The target is glutaredoxin from a Candidatus Helarchaeota archaeon.

Target sequence: MEPKTVSGNIQKHDVMLYTISTCIWCVRLKNKLKNRDIQYKYIDIDLIPHKEKERIKRQLREVKSRLAFPMMFVDDSFIPNMETDQKIEELVRDGNDV

Starting nanobody, numbered straight through the chain: QVQLVESGGGLVQAGGSLRLSCAASGYVSSIDLMGWYRQAPGKERELVAGIDLNDGSTYYADSVKGRFTISRDNAKNTVYLQMNSLKPEDTAVYYCAASSPADPGLYYWGQGTQVTVSS

The two are predicted to dock like this:
């Protein structure tokens, strides 16, 4: 399944989310990225076929054994949930450096 | 432990308004997000609105934007959902939810309050 892309002018880093469409923390993270004009990709794992959902979950368990969503990756590096707000500020600062 | 108690549900005509309340008690300092979910018969529970208790940011489902407003009291232990311009499709049991960023998969839930919008 190809991730959906939300366009934004800040594009220096690859931002990838794995989310649940009805999860309040997932909606919050998506809104913060969009409001800061950061391009990101996402997969709502609750909206994809069961086989693909289970395949993605197996891949994510290589990173973190207990899965809790959202899961945010920047340039393939996992960002712990308590650090996502700080990472967004870093992405904005880095995206403005020319 | 956090306990959530909803109130304010009822029967209302389409175009009308209702205000839901959710009072949190217990270890309320352990929660950072509160919100409202709803579940109509035969449908999955969906997020309606949320509020970040630390910075005041609010979030809305597209289906309710411009009609519903989430807010909180000064003590940050009660949140409200003002529902205006109600439609029959807003009919559902409305649940208050609370969560922490330390465990975003863990939610505290209220018992729910019925909202019925007649055409």
């Amino acid at each position: 399944m190809e991730p959906k892309t939300v366009s934004g002018n800040i594009q220096k880093h690859d931002v990838m989310l794995y989310t649940i469409s009805t999860c309040i923390w997932c909606v919050r993270l998506k809104n913060k990225l969009k409001n800061r004009d950061i391009q990101y990709k996402y997969i709502d794992i609750d909206l994809i076929p069961h086989k693909e959902k289970e395949r993605i979950k197996r891949q994510l368990r290589e990173v973190k054994s207990r899965l809790a969503f959202p899961m945010m990756f920047v340039d393939d590096s996992f960002i712990p949930n308590m650090e996502t707000d700080q990472k967004i500020e870093e992405l904005v600062r880095d995206g403005n450096d020319v | 432990q956090v306990q959530l108690v909803e109130s304010g549900g009822g029967l209302v005509q389409a175009g009308g308004s209702l205000r839901l309340s959710c009072a949190a008690s217990g270890y309320v300092s352990s929660i950072d997000l509160m919100g409202w979910y709803r579940q109509a018969p035969g449908k999955e529970r969906e997020l309606v609105a949320g509020i970040d208790l630390n910075d005041g940011s609010t979030y809305y489902a597209d289906s309710v934007k411009g009609r519903f407003t989430i807010s909180r009291d000064n003590a940050k232990n009660t949140v409200y959902l003002q529902m205006n311009s109600l439609k029959p499709e807003d009919t559902a049991v409305y649940y208050c939810a609370a969560s922490s960023p330390a465990d975003p998969g863990l939610y505290y839930w209220g018992q729910g309050t019925q909202v019925t919008v007649s055409s």

Every structure and every effect on binding here comes from a prediction, and none has been measured at the bench.

## Round 1: D52L

We begin in the nanobody's CDR2, where Asp52 forms a salt bridge with the target's Arg28. The swap is D52L.

Computed binding goes down, and the model can no longer place the nanobody reliably. Leucine is about the size of aspartate but has no charge, so the likely cost is leaving Arg28 without its partner.

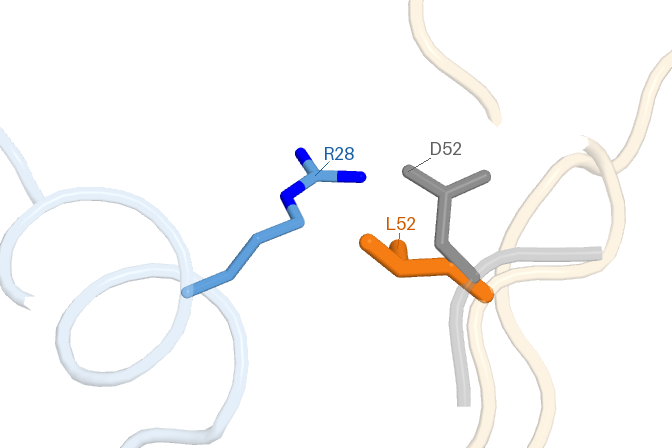
D52L beside the target's Arg28, with the old side chain in gray, the new one in orange and target residues in blue. These views use one predicted model apiece and draw its polar contacts as dashes; only those that persist from model to model count as bonds in the text.

## Round 2: L33V

Leu33, in CDR1, rests against the target's Ile24, Trp25 and Arg28. L33V shortens it by one carbon.

This variant ranks worse, and its position on the target is uncertain. Valine is still hydrophobic, but it branches closer to the backbone and may not reach across this patch.

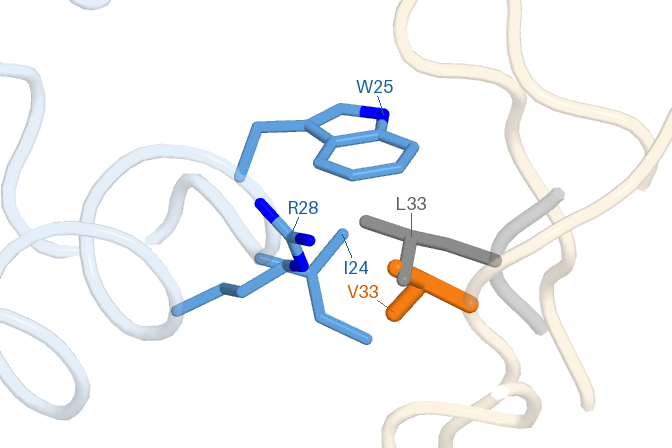
L33V with the target's Ile24, Trp25 and Arg28.

## Round 3: G50V

Gly50 in CDR2 has no side chain and only grazes the target's Ile24. We try G50V.

Computed binding goes up, and this becomes the working design. Val50 lies against Ile24 and Val27, both on a target helix. Nearby, the nanobody's Tyr37 gains contact with Ile24, while its Tyr59 loses contact with Arg28. Valine probably fills a gap beside hydrophobic surface that glycine leaves uncovered.

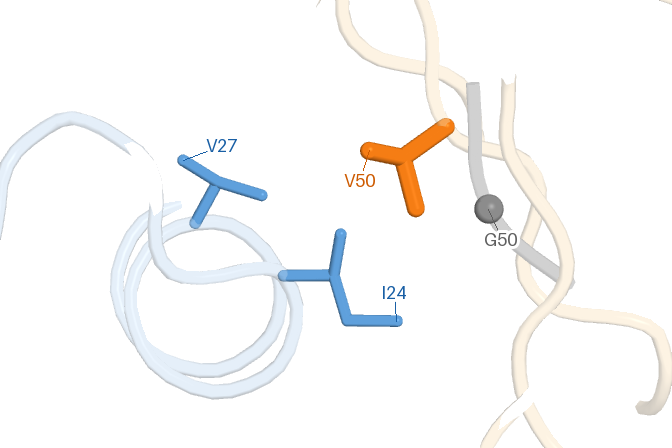
G50V with the target's Ile24 and Val27.

## Round 4: Y107R

Now to CDR3, where Tyr107 leans on the target's Ile24 and hydrogen-bonds to its backbone. The swap is Y107R.

The design ranks far worse, with no dependable placement. Arginine can donate hydrogen bonds, but a flexible, charged chain is presumably a poor substitute for a flat ring beside isoleucine.

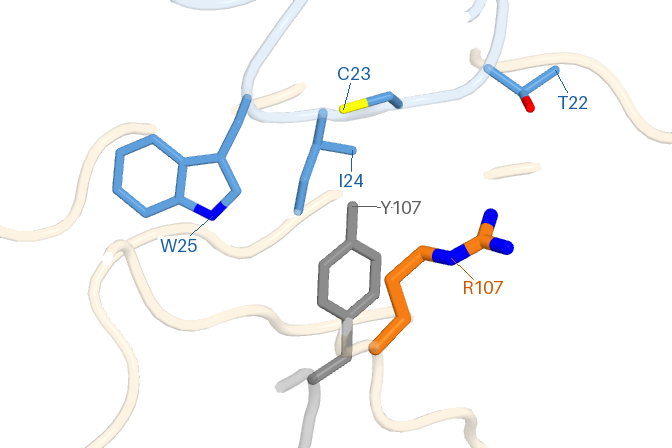
Y107R with the target's Thr22, Cys23, Ile24 and Trp25.

## Round 5: S99I and P104N

Here we make two CDR3 swaps, S99I and P104N. Both original residues touch the target's Trp25, and Ser99 also hydrogen-bonds to it.

Computed binding drops sharply, and the predicted complex becomes unreliable. Isoleucine lacks serine's hydroxyl, and asparagine trades a rigid nonpolar ring for a polar group. Either could disturb the fit around Trp25, and this round cannot separate them.

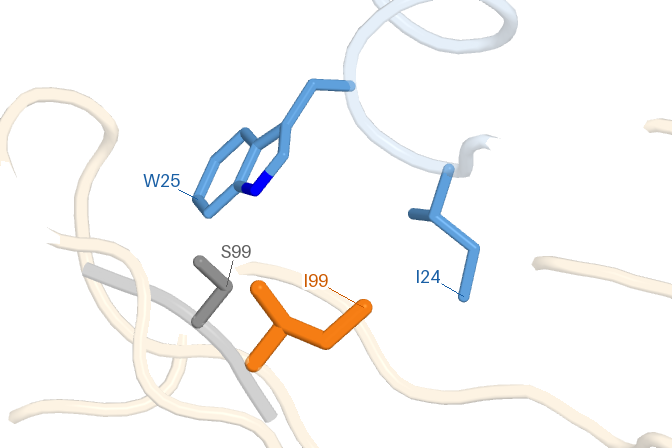
S99I with the target's Ile24 and Trp25.

## Round 6: S99Q

S99Q changes Ser99, the hydrogen-bonding partner of the target's Trp25, on its own.

It ranks far worse, and the model cannot settle on a binding arrangement. Glutamine can form hydrogen bonds too, so polarity is apparently not enough. The position may need a short side chain with its polar atom near the backbone.

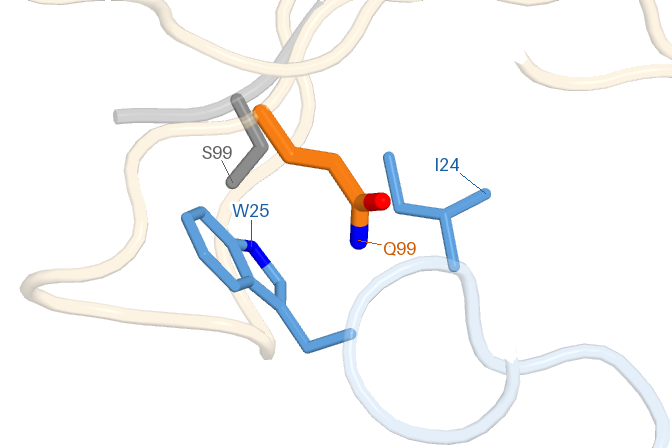
S99Q laid onto the earlier design's pose, with the target's Ile24 and Trp25.

## Round 7: Y59M

Back in CDR2, Tyr59 sits against the target's Val27. The swap is Y59M.

The variant ranks better, so Met59 joins Val50 in the working design. Methionine keeps the Val27 contact and also reaches Arg28 and Asn31, which tyrosine touched in the starting design. A flexible chain may follow the helix more easily than a rigid ring now that Val50 is alongside.

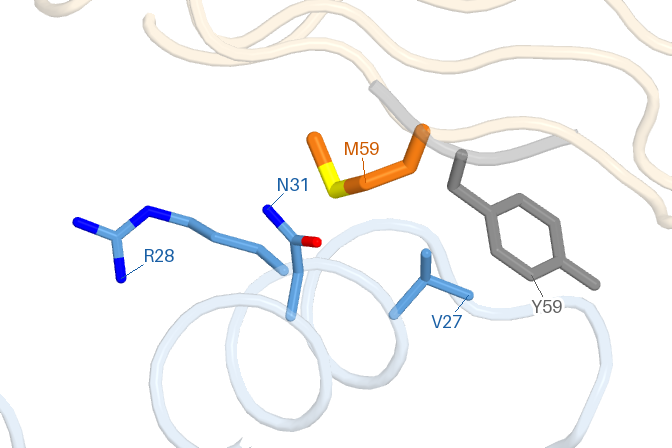
Y59M with the target's Val27, Arg28 and Asn31.

## Round 8: S100K and Y107F

This round pairs S100K with Y107F, both in CDR3. Ser100 just brushes the target's Trp25, while Tyr107 has its contact and backbone hydrogen bond with Ile24.

Together they send computed binding far down, leaving the nanobody's placement in doubt. Phenylalanine keeps the ring without the hydroxyl, so a lost hydrogen bond is a tempting explanation. But the long, charged lysine could equally be responsible.

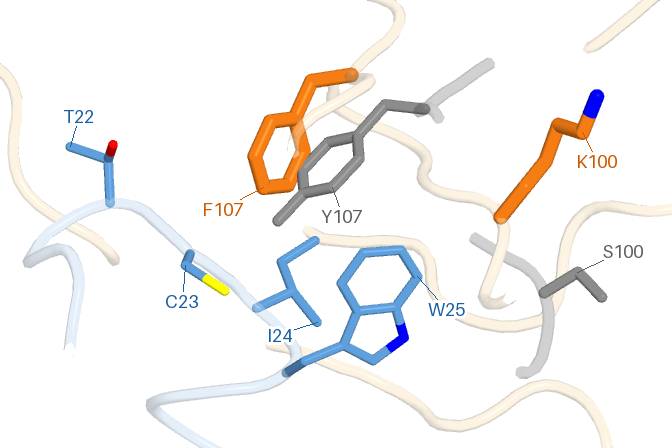
Y107F and S100K with the target's Thr22, Cys23, Ile24 and Trp25.

## Round 9: L33F and S100I

L33F puts a ring where Leu33 meets the target's Ile24, Trp25 and Arg28. With it comes S100I, at the serine that skims Trp25.

The pair ranks far worse and yields no trustworthy complex. Both swaps add bulk near Trp25, so crowding is plausible, though we cannot assign it to either one.

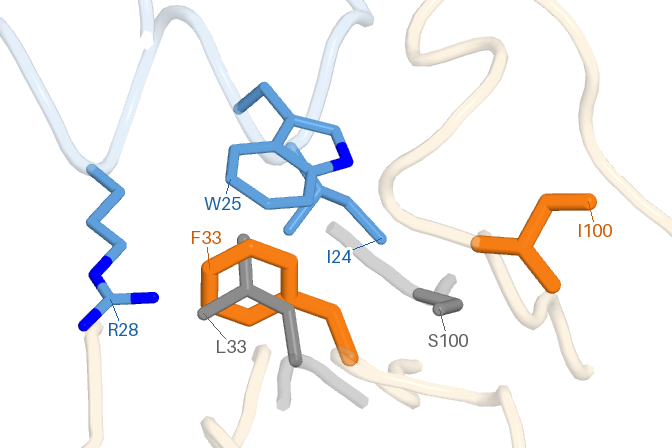
L33F and S100I with the target's Ile24, Trp25 and Arg28.

## Round 10: S100F

Next is S100F alone, placing an aromatic ring where Ser100 makes only glancing contact with the target's Trp25.

Computed binding falls steeply, and the model is unsure where the nanobody sits. That faint contact hardly explains such a loss. Perhaps serine matters for the shape of CDR3 itself.

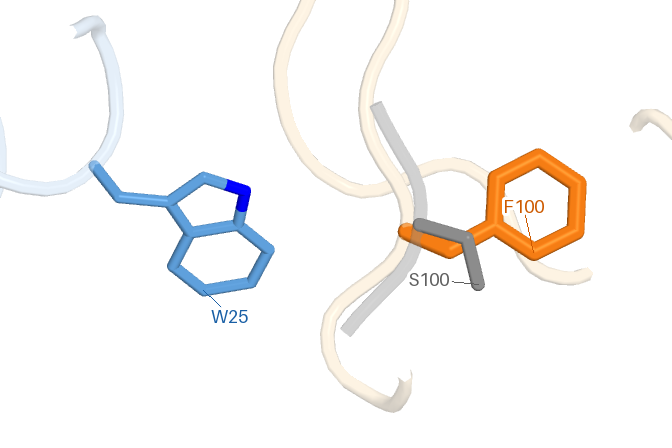
S100F with the target's Trp25.

## Round 11: L33W

We return to Leu33 and its target neighbours Ile24, Trp25 and Arg28, this time with L33W.

Tryptophan ranks far worse, without a convincing fit. Since the smaller valine also loses ground, this looks like a space suited to leucine's size and shape, where being hydrophobic is not sufficient.

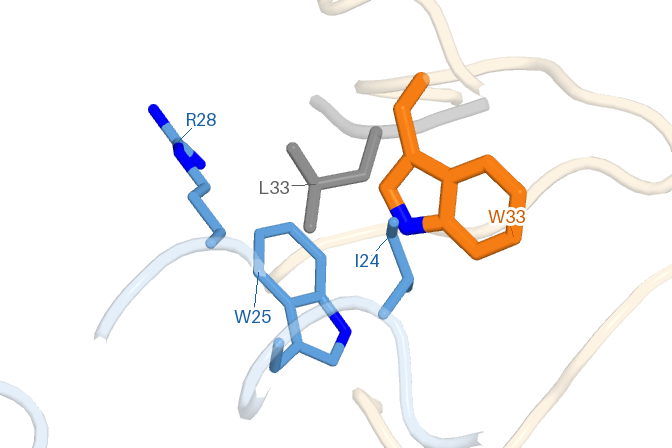
L33W with the target's Ile24, Trp25 and Arg28.

## Round 12: Y107W

Y107W offers a larger aromatic group in place of Tyr107, which touches the target's Ile24 and bonds to its backbone.

Computed binding goes down a long way, and no clear arrangement emerges. Tryptophan has both a ring and a hydrogen-bond donor, but the ring is wider and the donor sits elsewhere. Tyrosine's particular geometry seems to matter.

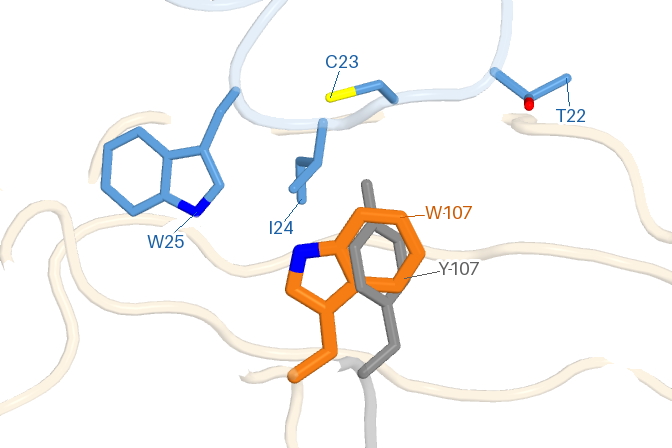
Y107W with the target's Thr22, Cys23, Ile24 and Trp25.

## Round 13: D52N and T58S

In CDR2 we combine D52N and T58S. Asp52 holds the salt bridge to the target's Arg28, and Thr58 lightly touches Asn31.

This design ranks far worse, and its placement is unreliable. Asparagine keeps aspartate's shape but removes its charge. That fits the leucine result in suggesting the charge matters, although T58S may contribute.

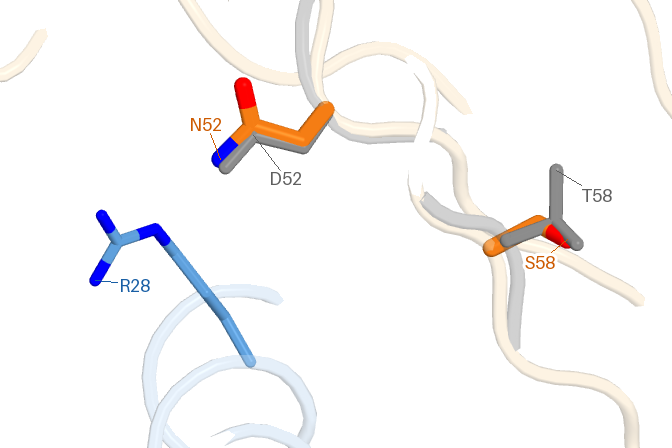
D52N and T58S laid onto the earlier design's pose, with the target's Arg28.

## Round 14: S100W

S100W brings the largest side chain to Ser100, at the fringe of the target's Trp25.

The result is a large fall in computed binding. Trp100 is modelled still only grazing Trp25, so the added bulk buys no useful contact. The contacts don't account for the fall, but as with phenylalanine, the loop may accommodate a large residue poorly.

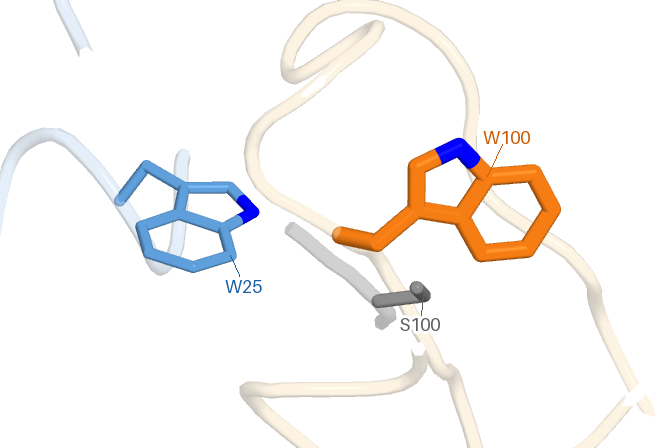
S100W with the target's Trp25.

## Round 15: S99W

In the working design, Ser99 nestles against the target's Ile24 and Trp25 and hydrogen-bonds to the latter. We try S99W.

It ranks far worse, and the model finds no secure position for it. Every replacement tried here is larger than serine, which suggests a tight space where a small hydroxyl fits well.

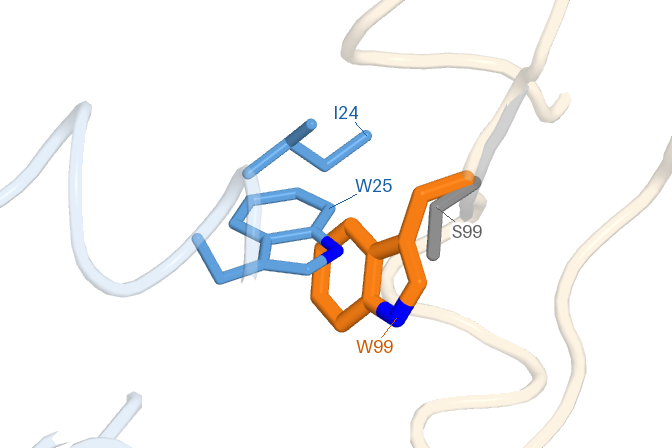
S99W laid onto the earlier design's pose, with the target's Ile24 and Trp25.

## Round 16: P104I and G105S

Further along CDR3, Pro104 touches the target's Trp25, while Gly105 has no consistent contact. The swaps are P104I and G105S.

Computed binding goes up, and both enter the working design. Ile104 keeps Trp25 and also meets Ala68 and Asn81, and Ser105 hydrogen-bonds to Arg66 in a target loop. Broader packing and the new polar contact could each help, so the credit belongs to the pair.

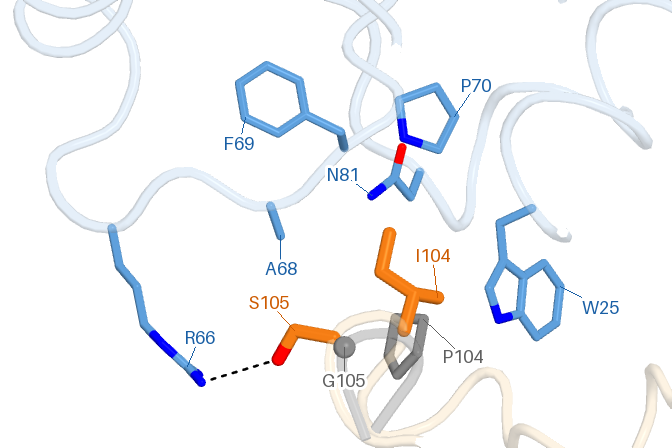
P104I and G105S with the target's Trp25, Arg66, Ala68, Phe69, Pro70 and Asn81.

## Round 17: V50K and P101R

Val50 in CDR2 now rests on the target's Ile24, and Pro101 in CDR3 on Trp25. We make V50K and P101R together.

The variant ranks far worse, with no credible placement. Both swaps put positive charge against hydrophobic residues, on a face that already carries the target's Arg28. Losing proline may also loosen the loop, and we cannot tell these effects apart.

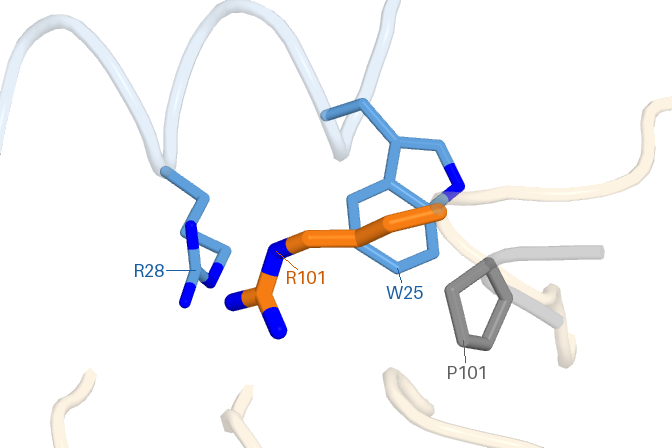
P101R laid onto the earlier design's pose, with the target's Trp25 and Arg28.

## Round 18: Y107V

Y107V puts a small hydrophobic residue in place of Tyr107, with its ring contact and backbone hydrogen bond to the target's Ile24.

Computed binding goes down, so the working design keeps tyrosine. Val107 makes no consistent contact with the target, and the nanobody's Leu47 loses touch with Thr22. Valine is probably too short to reach Ile24, and its side chain cannot form a hydrogen bond.

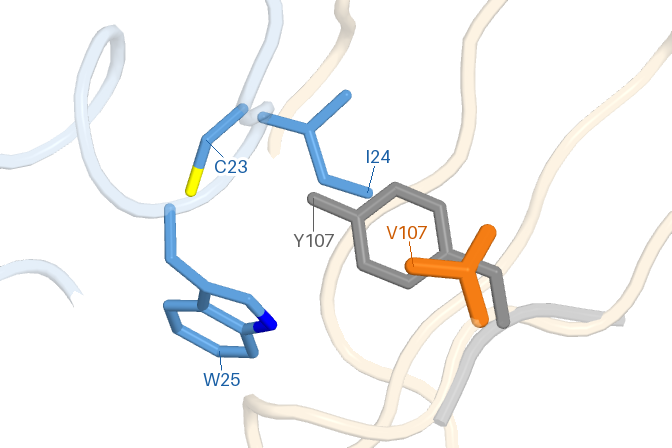
Y107V with the target's Cys23, Ile24 and Trp25.

## What the predictions favor

The best design overall carries G50V, Y59M, P104I and G105S. It ranks far better than the start, and its interface is predicted with confidence.

Final sequence: QVQLVESGGGLVQAGGSLRLSCAASGYVSSIDLMGWYRQAPGKERELVAVIDLNDGSTMYADSVKGRFTISRDNAKNTVYLQMNSLKPEDTAVYYCAASSPADISLYYWGQGTQVTVSS

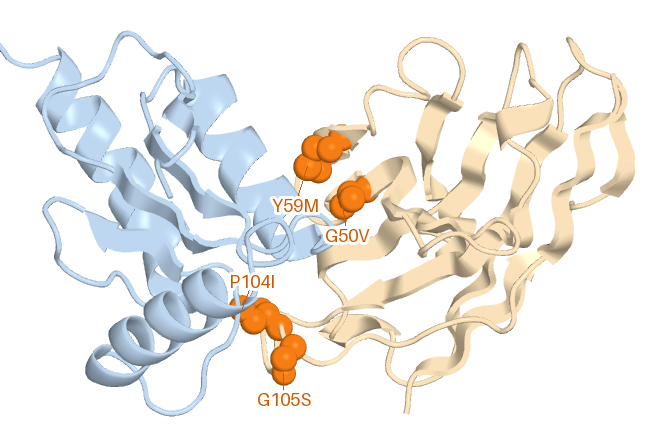
The whole final complex, with the target in pale blue, the nanobody in pale orange and side chains that differ from the start as orange spheres.

The predictions favor a close fit around the target's Ile24 and Trp25. On the nanobody, that means leucine at 33, a small hydrophobic residue such as valine at 50, and tyrosine at 107 to bond with the Ile24 backbone. Ser99 supplies a short hydrogen-bonding side chain for Trp25, with Pro101 alongside. Framework residues Tyr37 and Leu47, never varied here, cover the target's Thr22 and Ile24.

Around that core, the model prefers a negative charge at nanobody position 52 for Arg28 and a flexible methionine at 59 along the helix. It also favors Ile104 and Ser105 together, extending the interface toward Ala68, Asn81 and Arg66. In the final model, the nanobody's Asp103 forms a salt bridge with that same arginine.

The predictions argue against enlarging Ser99 or Ser100, resizing Leu33, replacing Tyr107 or neutralizing Asp52. Adding positive charge beside the hydrophobic patch also fares poorly. What they favor is keeping those close contacts and adding modest side chains where there is still room.